# Reading antibody mutations against a carrier domain

The target is a carrier domain-containing protein, possibly just one domain of it. Its binding site combines hydrophobic helix residues with loops rich in glycine and acidic side chains.

Target sequence: MNDLEKELAALMIGELNLEDIQLDALTADTPLYGEGFGLDSIDILEVALLISKKYGFELRSGDPDNQKIFASLGSLAAYVAEHRTR

The binder is an antibody Fv, numbered sequentially along each chain.

Starting design: VH: EVQLVQSGAEVKKPGSSVKVSCKASGGDFLRHWISWVRQAPGQGLEWMGAIFPALYLTNYAQKFQGRVTITADESTSTAYMELSSLRSEDTAVYYCARDIYKDYNIGYWGQGTLVTVSS VL: NFMLTQPHSVSESPGKTVTISCTRSSGSFGSEHVQWYQQRPGSAPTTVIYEANKRLSGVPDRFSGSIDSSSNSASLTISGLKTEDEADYYCQSVDSKTMRAIFGGGTKLTVL

Modelled complex:
């Protein structure tokens, strides 16, 4: 995992209180929804709000591209890296 | 009050496609799963798949993977289910359903749409 | 995926108590993913129980739900049985690994 992927994983674990997730077991391919992080849809929506605030970008509700963005830790990190303003 | 109103009954030929609509009102369309569940005559309920419109997440039952496409239009608060390559065994009532607040905790059901596949 | 097995039919007299079982073939139930639906003949399903034991608004308190982890089963219990309770009942759960919904085969309740 690169530094941003590690940072995002730690953010999700801390903010969502994911006590059963160990950072060193994660990879860029780890899914956010379902197995992997074990997030439900509301958890992922909370992640979207957290990262939008922290990294200074906007996500459009109802955008079909959101499915690709939230597929895995790596896809989320790549989107943040491309769109962050802080 | 949450309401789900579906499109009307359809008669289709084998090999064609059908697209059923489900207009949601009285709730937050974006933040709830819309599932599609079908029921063949005299049979039980069978989950086909679902969409979470806010994130445009889709999940499909393995049986329907590759034949079903579920979409959503935020501007009209409408979900759609398209089933392709229709066969006579696809004759069923198709329901849309919305969760309460957790994934697939269905609380609200549409009235159903009869799709008849016959030659 | 796992399977949910329900009895095909159950019957009981008005005023009595009936229990409809829903047995999961593999893995454990998560209570947050156990729902019960009622379907009267010719009608759309309606939700009676969600999250194993919570009644949807307007559902009488004579409907209750539970999980028995030792038998890996969920149960819908209807006390004070009324003729209007005659319907098909479906349990539903979620495969948390794939996030796919799984329905039981349904149980026809006859009140006689």
């Amino acid at each position: 995992m690169n530094d941003l992927e590690k940072e995002l994983a730690a953010l999700m674990i801390g903010e969502l209180n994911l006590e059963d997730i160990q950072l060193d077991a994660l990879t860029a391919d780890t899914p956010l929804y379902g197995e992997g992080f074990g997030l439900d849809s509301i958890d992922i929506l909370e992640v979207a709000l957290l990262i939008s605030k922290k990294y200074g970008f906007e996500l459009r509700s109802g955008d079909p591209d959101n499915q690709k963005i939230f597929a895995s830790l790596g896809s989320l990190a790549a989107y943040v890296a491309e769109h962050r303003t802080r | 009050e949450v309401q789900l109103v579906q499109s009307g009954a359809e008669v289709k030929k084998p090999g064609s496609s059908v697209k059923v609509s489900c207009k949601a009102s009285g709730g937050d369309f974006l933040r709830h799963w819309i599932s599609w569940v079908r029921q063949a005559p005299g049979q039980g309920l069978e989950w086909m798949g679902a969409i979470f419109p806010a994130l445009y997440l889709t999940n499909y039952a393995q049986k329907f993977q590759g034949r079903v496409t579920i979409t959503a239009d935020e501007s009209t608060s409408t979900a759609y289910m398209e089933l392709s390559s229709l066969r006579s065994e696809d004759t069923a009532v198709y329901y849309c359903a919305r969760d309460i607040y957790k994934d697939y905790n269905i609380g609200y059901w549409g009235q159903g749409t009869l799709v008849t596949v016959s030659s | 995926n796992f399977m949910l097995t329900q009895p095909h039919s159950v019957s009981e007299s008005p005023g009595k108590t009936v229990t409809i079982s829903c047995t999961r073939s593999s893995g454990s139930f998560g209570s947050e993913h156990v729902q019960w639906y009622q379907q009267r003949p010719g009608s759309a399903p309606t939700t009676v129980i969600y999250e194993a034991n919570k009644r949807l608004s307007g559902v009488p308190d004579r409907f209750s739900g539970s999980i028995d982890s030792s038998s890996n089963s969920a149960s819908l219990t209807i006390s004070g049985l009324k003729t209007e309770d005659e319907a098909d009942y479906y349990c539903q759960s979620v495969d948390s690994k794939t996030m796919r919904a799984i329905f039981g085969g349904g149980t026809k309740l006859t009140v006689l």

All structures and binding effects described here are computed, not measured. Each trial mutates the reference, meaning the best design so far.

## Trial 1: heavy R31->K

Heavy R31, in CDR-H1, grazes target L45. Does a different positive side chain matter here?

Result: Predicted binding is about the same, so arginine stays. Lysine packs against L45, while heavy D103 loses a hydrogen bond to the target S41 backbone. The two effects may cancel.

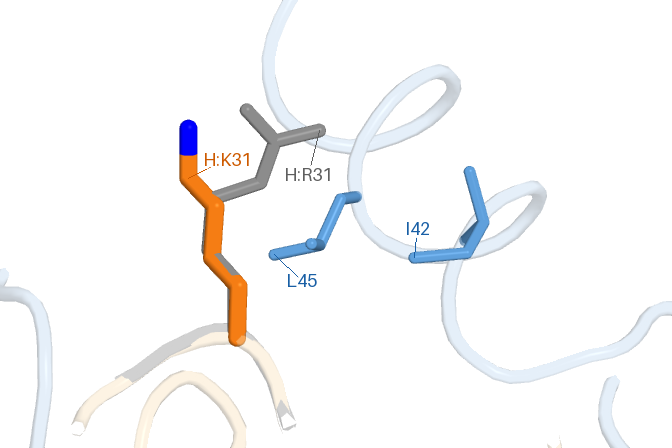
Heavy R31->K beside target I42 and L45, with the old side chain gray, the new one orange and target residues blue. Here and below, any dashes link polar atoms that lie close in one sampled model; the text follows the consensus of the predictions, so the two can differ.

## Trial 2: heavy D103->I

Heavy D103, in CDR-H3, hydrogen-bonds to target Y33 and S41 but lies near the similarly charged target D40. What does a hydrophobic replacement do?

Result: The predicted loss is large, and the mutation is dropped. No reliable pose emerges. Isoleucine's side chain cannot hydrogen-bond, which may outweigh any relief from charge repulsion.

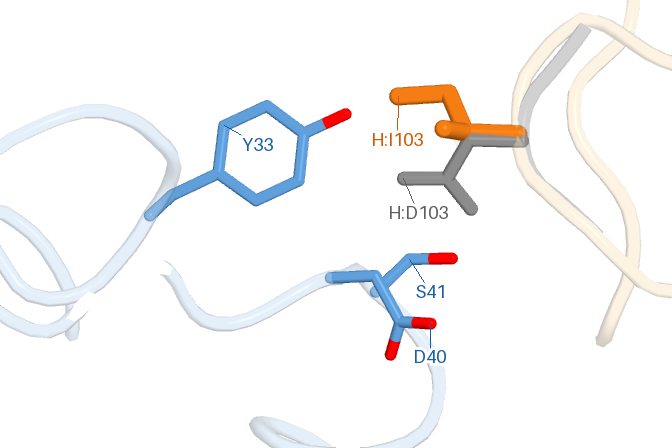
Heavy D103->I, overlaid on the reference pose, with target Y33, D40 and S41.

## Trial 3: heavy A54->V

In CDR-H2, the backbone of heavy A54 hydrogen-bonds to target G62 and N66. How does a branched side chain fare?

Result: The variant ranks higher and becomes the reference. Valine keeps both bonds and reaches target L45. This hydrophobic contact probably explains the gain, although heavy L57 leaves target Y33.

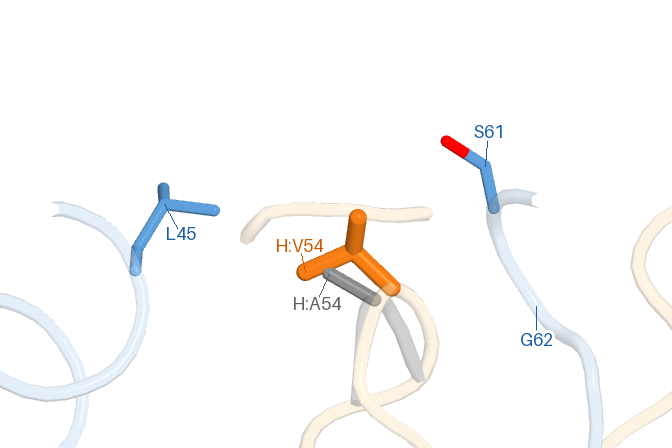
Heavy A54->V with target L45, S61 and G62.

## Trial 4: heavy L30->S

Heavy L30, in CDR-H1, brushes target S61 and G62. What if it becomes small and polar?

Result: The variant is predicted to bind more tightly and is carried forward. Serine makes no lasting contact, but heavy framework residue E74 now hydrogen-bonds to target S61 and the G62 backbone. Removing bulk may let that loop approach the framework.

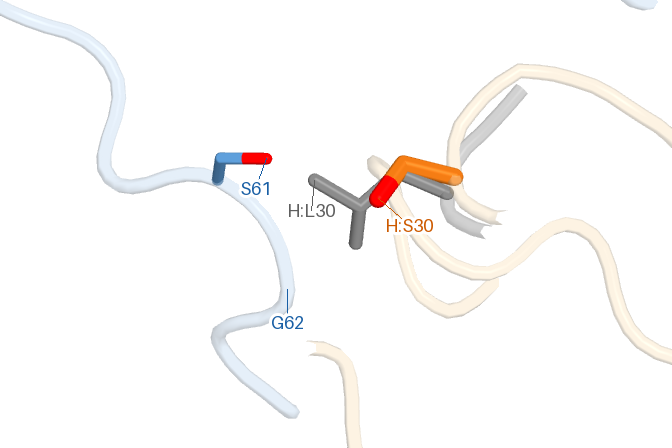
Heavy L30->S with target S61 and G62.

## Trial 5: heavy D103->P

In the current reference, heavy D103 rests against target D40, acid beside acid. How does uncharged, rigid proline compare?

Result: Predicted binding is weaker, so aspartate stays. Proline only skims target S41. Heavy L57 gains packing, but heavy K102 loses its salt bridge to target D40 and its contact with I42. Both replacements suggest that aspartate helps position CDR-H3.

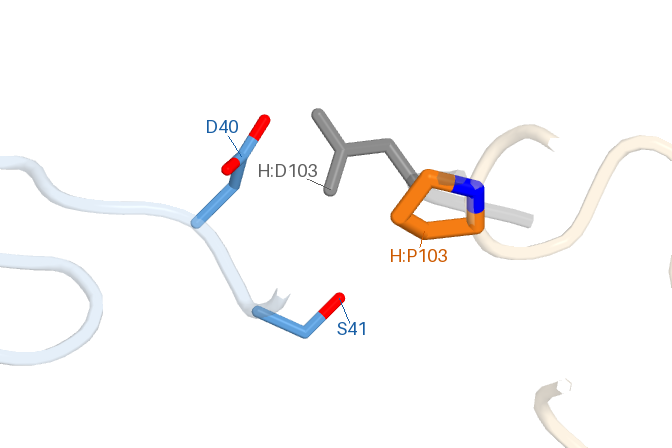
Heavy D103->P with target D40 and S41.

## Trial 6: light M99->L

Light M99, in CDR-L3, lies against target Y33 and G34. Does the shape of this hydrophobic side chain matter?

Result: The ranking hardly moves, and methionine remains. Leucine keeps Y33 but loses G34, while heavy L57 regains target Y33, perhaps compensating.

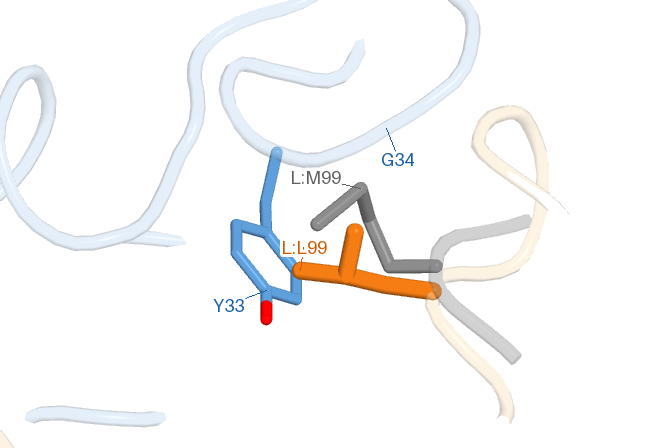
Light M99->L with target Y33 and G34.

## Trial 7: heavy F52->K

Heavy F52, in CDR-H2, packs against target S41 and L45. What happens when a flexible, positive side chain replaces the ring?

Result: The variant is a far poorer predicted binder and is set aside. It adopts a different pose, with lysine forming a salt bridge to target E46 and a hydrogen bond to the E15 backbone. The original patch probably cannot accommodate a buried charge.

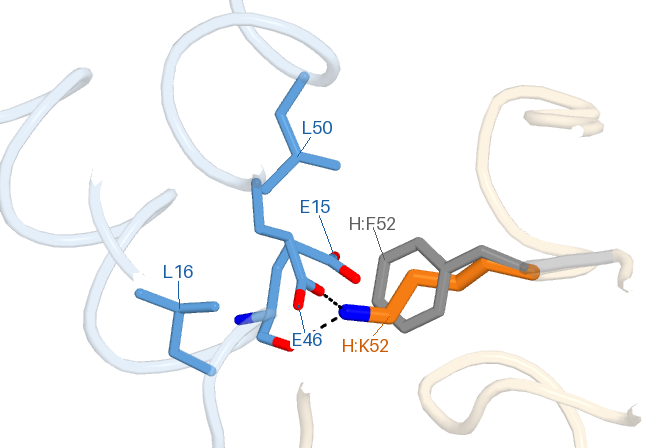
Heavy F52->K with target E15, L16, E46 and L50, the reference overlaid on the variant's pose.

## Trial 8: heavy W33->Q

Heavy W33, in CDR-H1, contacts target Y33 and S41 and hydrogen-bonds to the latter. How does the smaller glutamine fare?

Result: A predicted gain makes this the reference. Glutamine only grazes those residues, and heavy K102 loses its contacts with target D40 and I42. However, heavy F52 now reaches target I42, and heavy L57 and D103 settle against target S41. Removing the bulky ring may let its neighbours fit more closely.

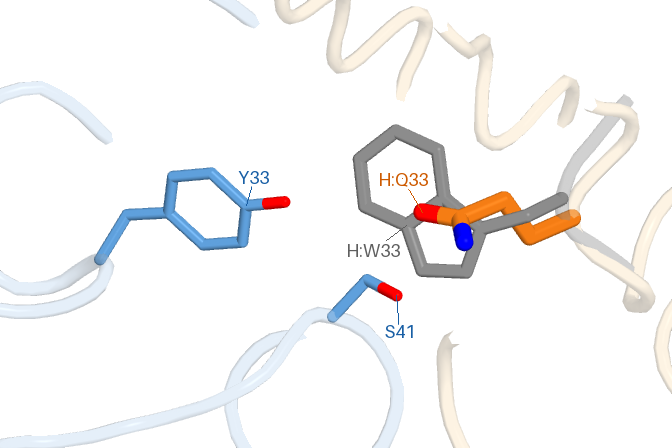
Heavy W33->Q with target Y33 and S41.

## Trial 9: heavy S30->T

Heavy S30 now lightly touches target S61. Does an added methyl group register?

Result: Predicted binding is essentially unchanged, and serine stays. Threonine makes the same faint contact, suggesting that either small residue leaves enough room.

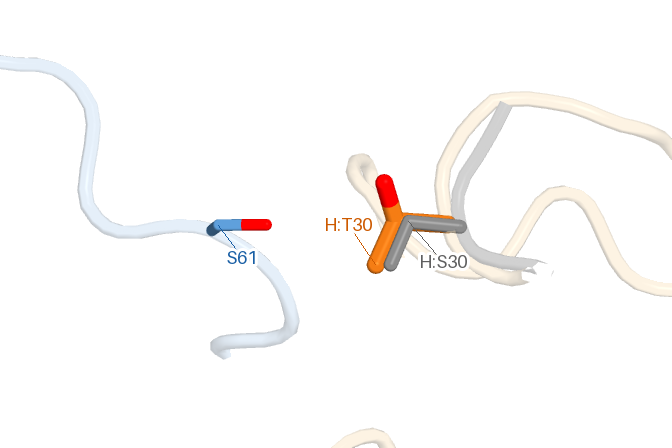
Heavy S30->T with target S61.

## Trial 10: light S96->Q

Light S96, in CDR-L3, skims target G34 and E35. What does a longer polar side chain do?

Result: The variant ranks about level and is not kept. Glutamine's contacts are just as marginal, so its extra length probably extends into solvent.

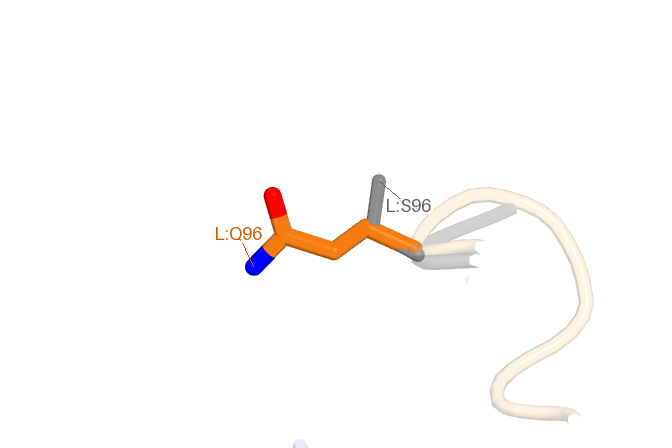
Light S96->Q, with no target residue close enough to draw.

## Trial 11: light S31->N

Light S31, in CDR-L1, has no consistent contact with the target. Does an amide change things?

Result: There is no clear predicted gain or loss, so serine remains. Asparagine also finds no steady partner, as expected for a position outside the interface.

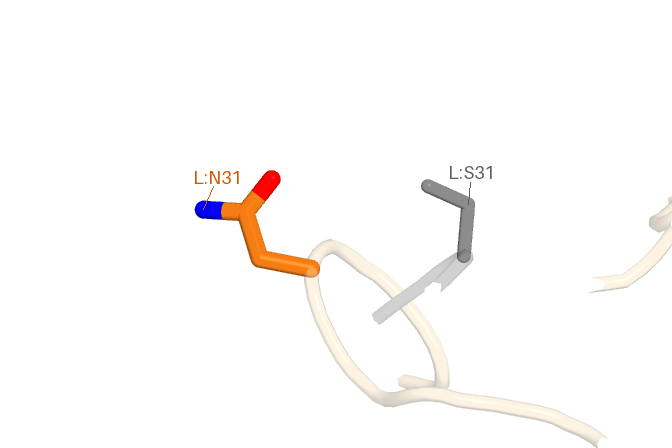
Light S31->N, the reference overlaid on the variant's pose, with no target residue near enough to show.

## Trial 12: heavy Y104->F

Heavy Y104, in CDR-H3, brushes target Y33. Does its hydroxyl matter?

Result: The two designs rank alike, and tyrosine stays. Phenylalanine keeps the glancing contact, so the hydroxyl appears to contribute little.

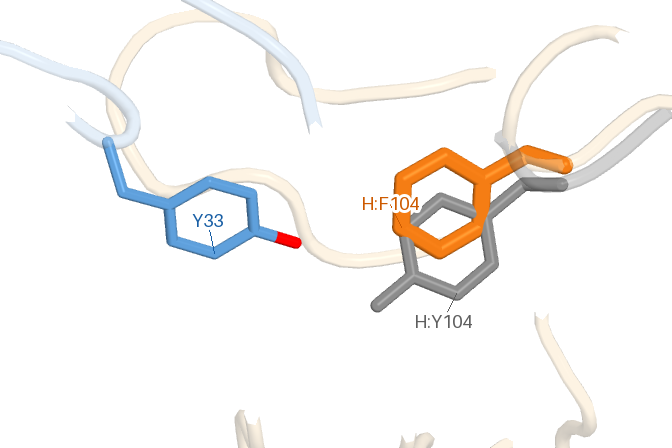
Heavy Y104->F with target Y33.

## Trial 13: heavy L57->E

Heavy L57, in CDR-H2, sits against target S41, I44 and Q67. How does an acid suit this partly polar patch?

Result: The variant is predicted to bind far more weakly and is discarded. Glutamate packs against target Y33 instead. Heavy Y101, heavy D103 and light M99 lose their packing with target I42, D40 and G34, respectively. A charge beside hydrophobic I44 probably unsettles the wider interface.

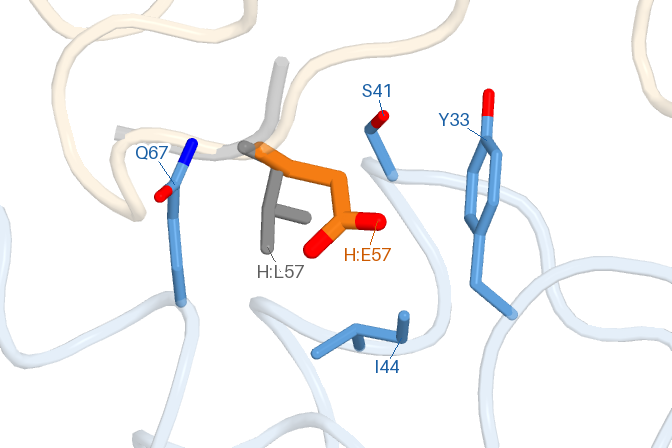
Heavy L57->E with target Y33, S41, I44 and Q67.

## Trial 14: light S96->K

Light S96 still grazes target G34 and the acidic E35. What does a positive charge do here?

Result: Predicted binding holds steady, and the reference stands. Lysine barely reaches either residue and forms no salt bridge. A nearby opposite charge does not guarantee pairing.

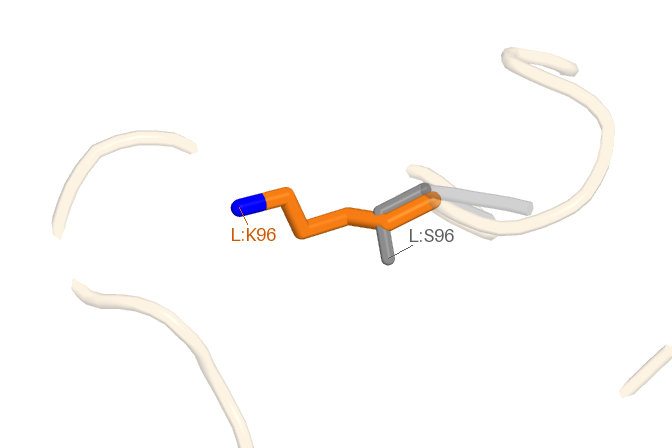
Light S96->K, with no target residue within drawing range.

## Trial 15: heavy V54->Y

Heavy V54 contacts target L45 and S61, while its backbone bonds to G62 and N66. How does an aromatic ring compare?

Result: It ranks about the same, so valine stays. Tyrosine preserves all these contacts. Heavy K102 regains its salt bridge to target D40, while heavy L57 loses target I44. Once position 54 reaches L45, more bulk seems to add little.

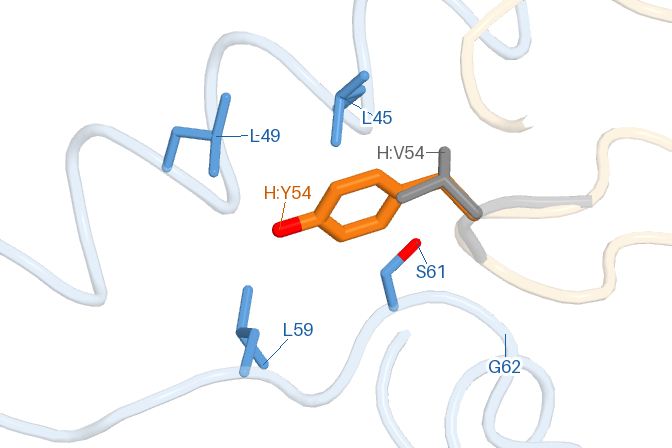
Heavy V54->Y with target L45, L49, L59, S61 and G62.

## The final design: heavy L30->S/W33->Q/A54->V

The best design comes from trial 8. It ranks far higher than the start, and its interface is predicted with confidence.

Final sequence: VH: EVQLVQSGAEVKKPGSSVKVSCKASGGDFSRHQISWVRQAPGQGLEWMGAIFPVLYLTNYAQKFQGRVTITADESTSTAYMELSSLRSEDTAVYYCARDIYKDYNIGYWGQGTLVTVSS VL: NFMLTQPHSVSESPGKTVTISCTRSSGSFGSEHVQWYQQRPGSAPTTVIYEANKRLSGVPDRFSGSIDSSSNSASLTISGLKTEDEADYYCQSVDSKTMRAIFGGGTKLTVL

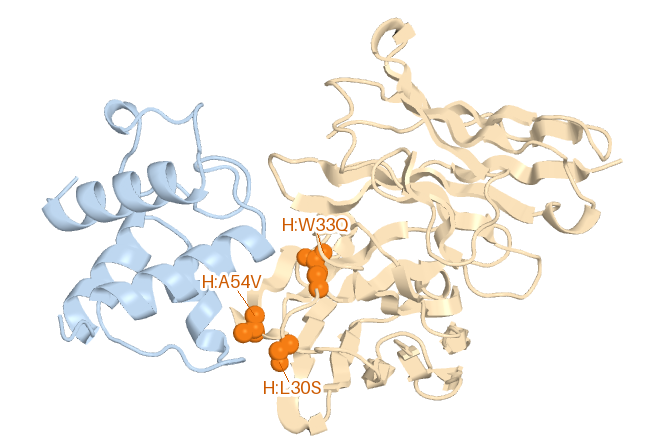
The final complex, with the target pale blue, the binder pale orange and the mutated side chains as orange spheres.

## What this target wants

The predictions favor an interface centred on CDR-H2. Hydrophobic heavy F52, V54, L55 and L57 together cover target I42, I44, L45 and F70. Backbone hydrogen bonds from heavy positions 54 to 56 engage target G62, N66 and Q67. Heavy Y101 and light K97 and M99 extend the contact surface, though L55, Y101 and K97 are among the positions left untested.

On the heavy chain, the models prefer something larger than alanine at 54, a small polar residue at 30, and glutamine over tryptophan at 33. The last two appear to help by letting other residues reach the target. They also favor aspartate at 103, which hydrogen-bonds to target S41 despite the neighbouring acid.

The predictions argue against lysine at heavy 52, glutamate at heavy 57, and isoleucine or proline at heavy 103. The mutations tried at heavy 31 and 104 and light 31, 96 and 99 make little predicted difference.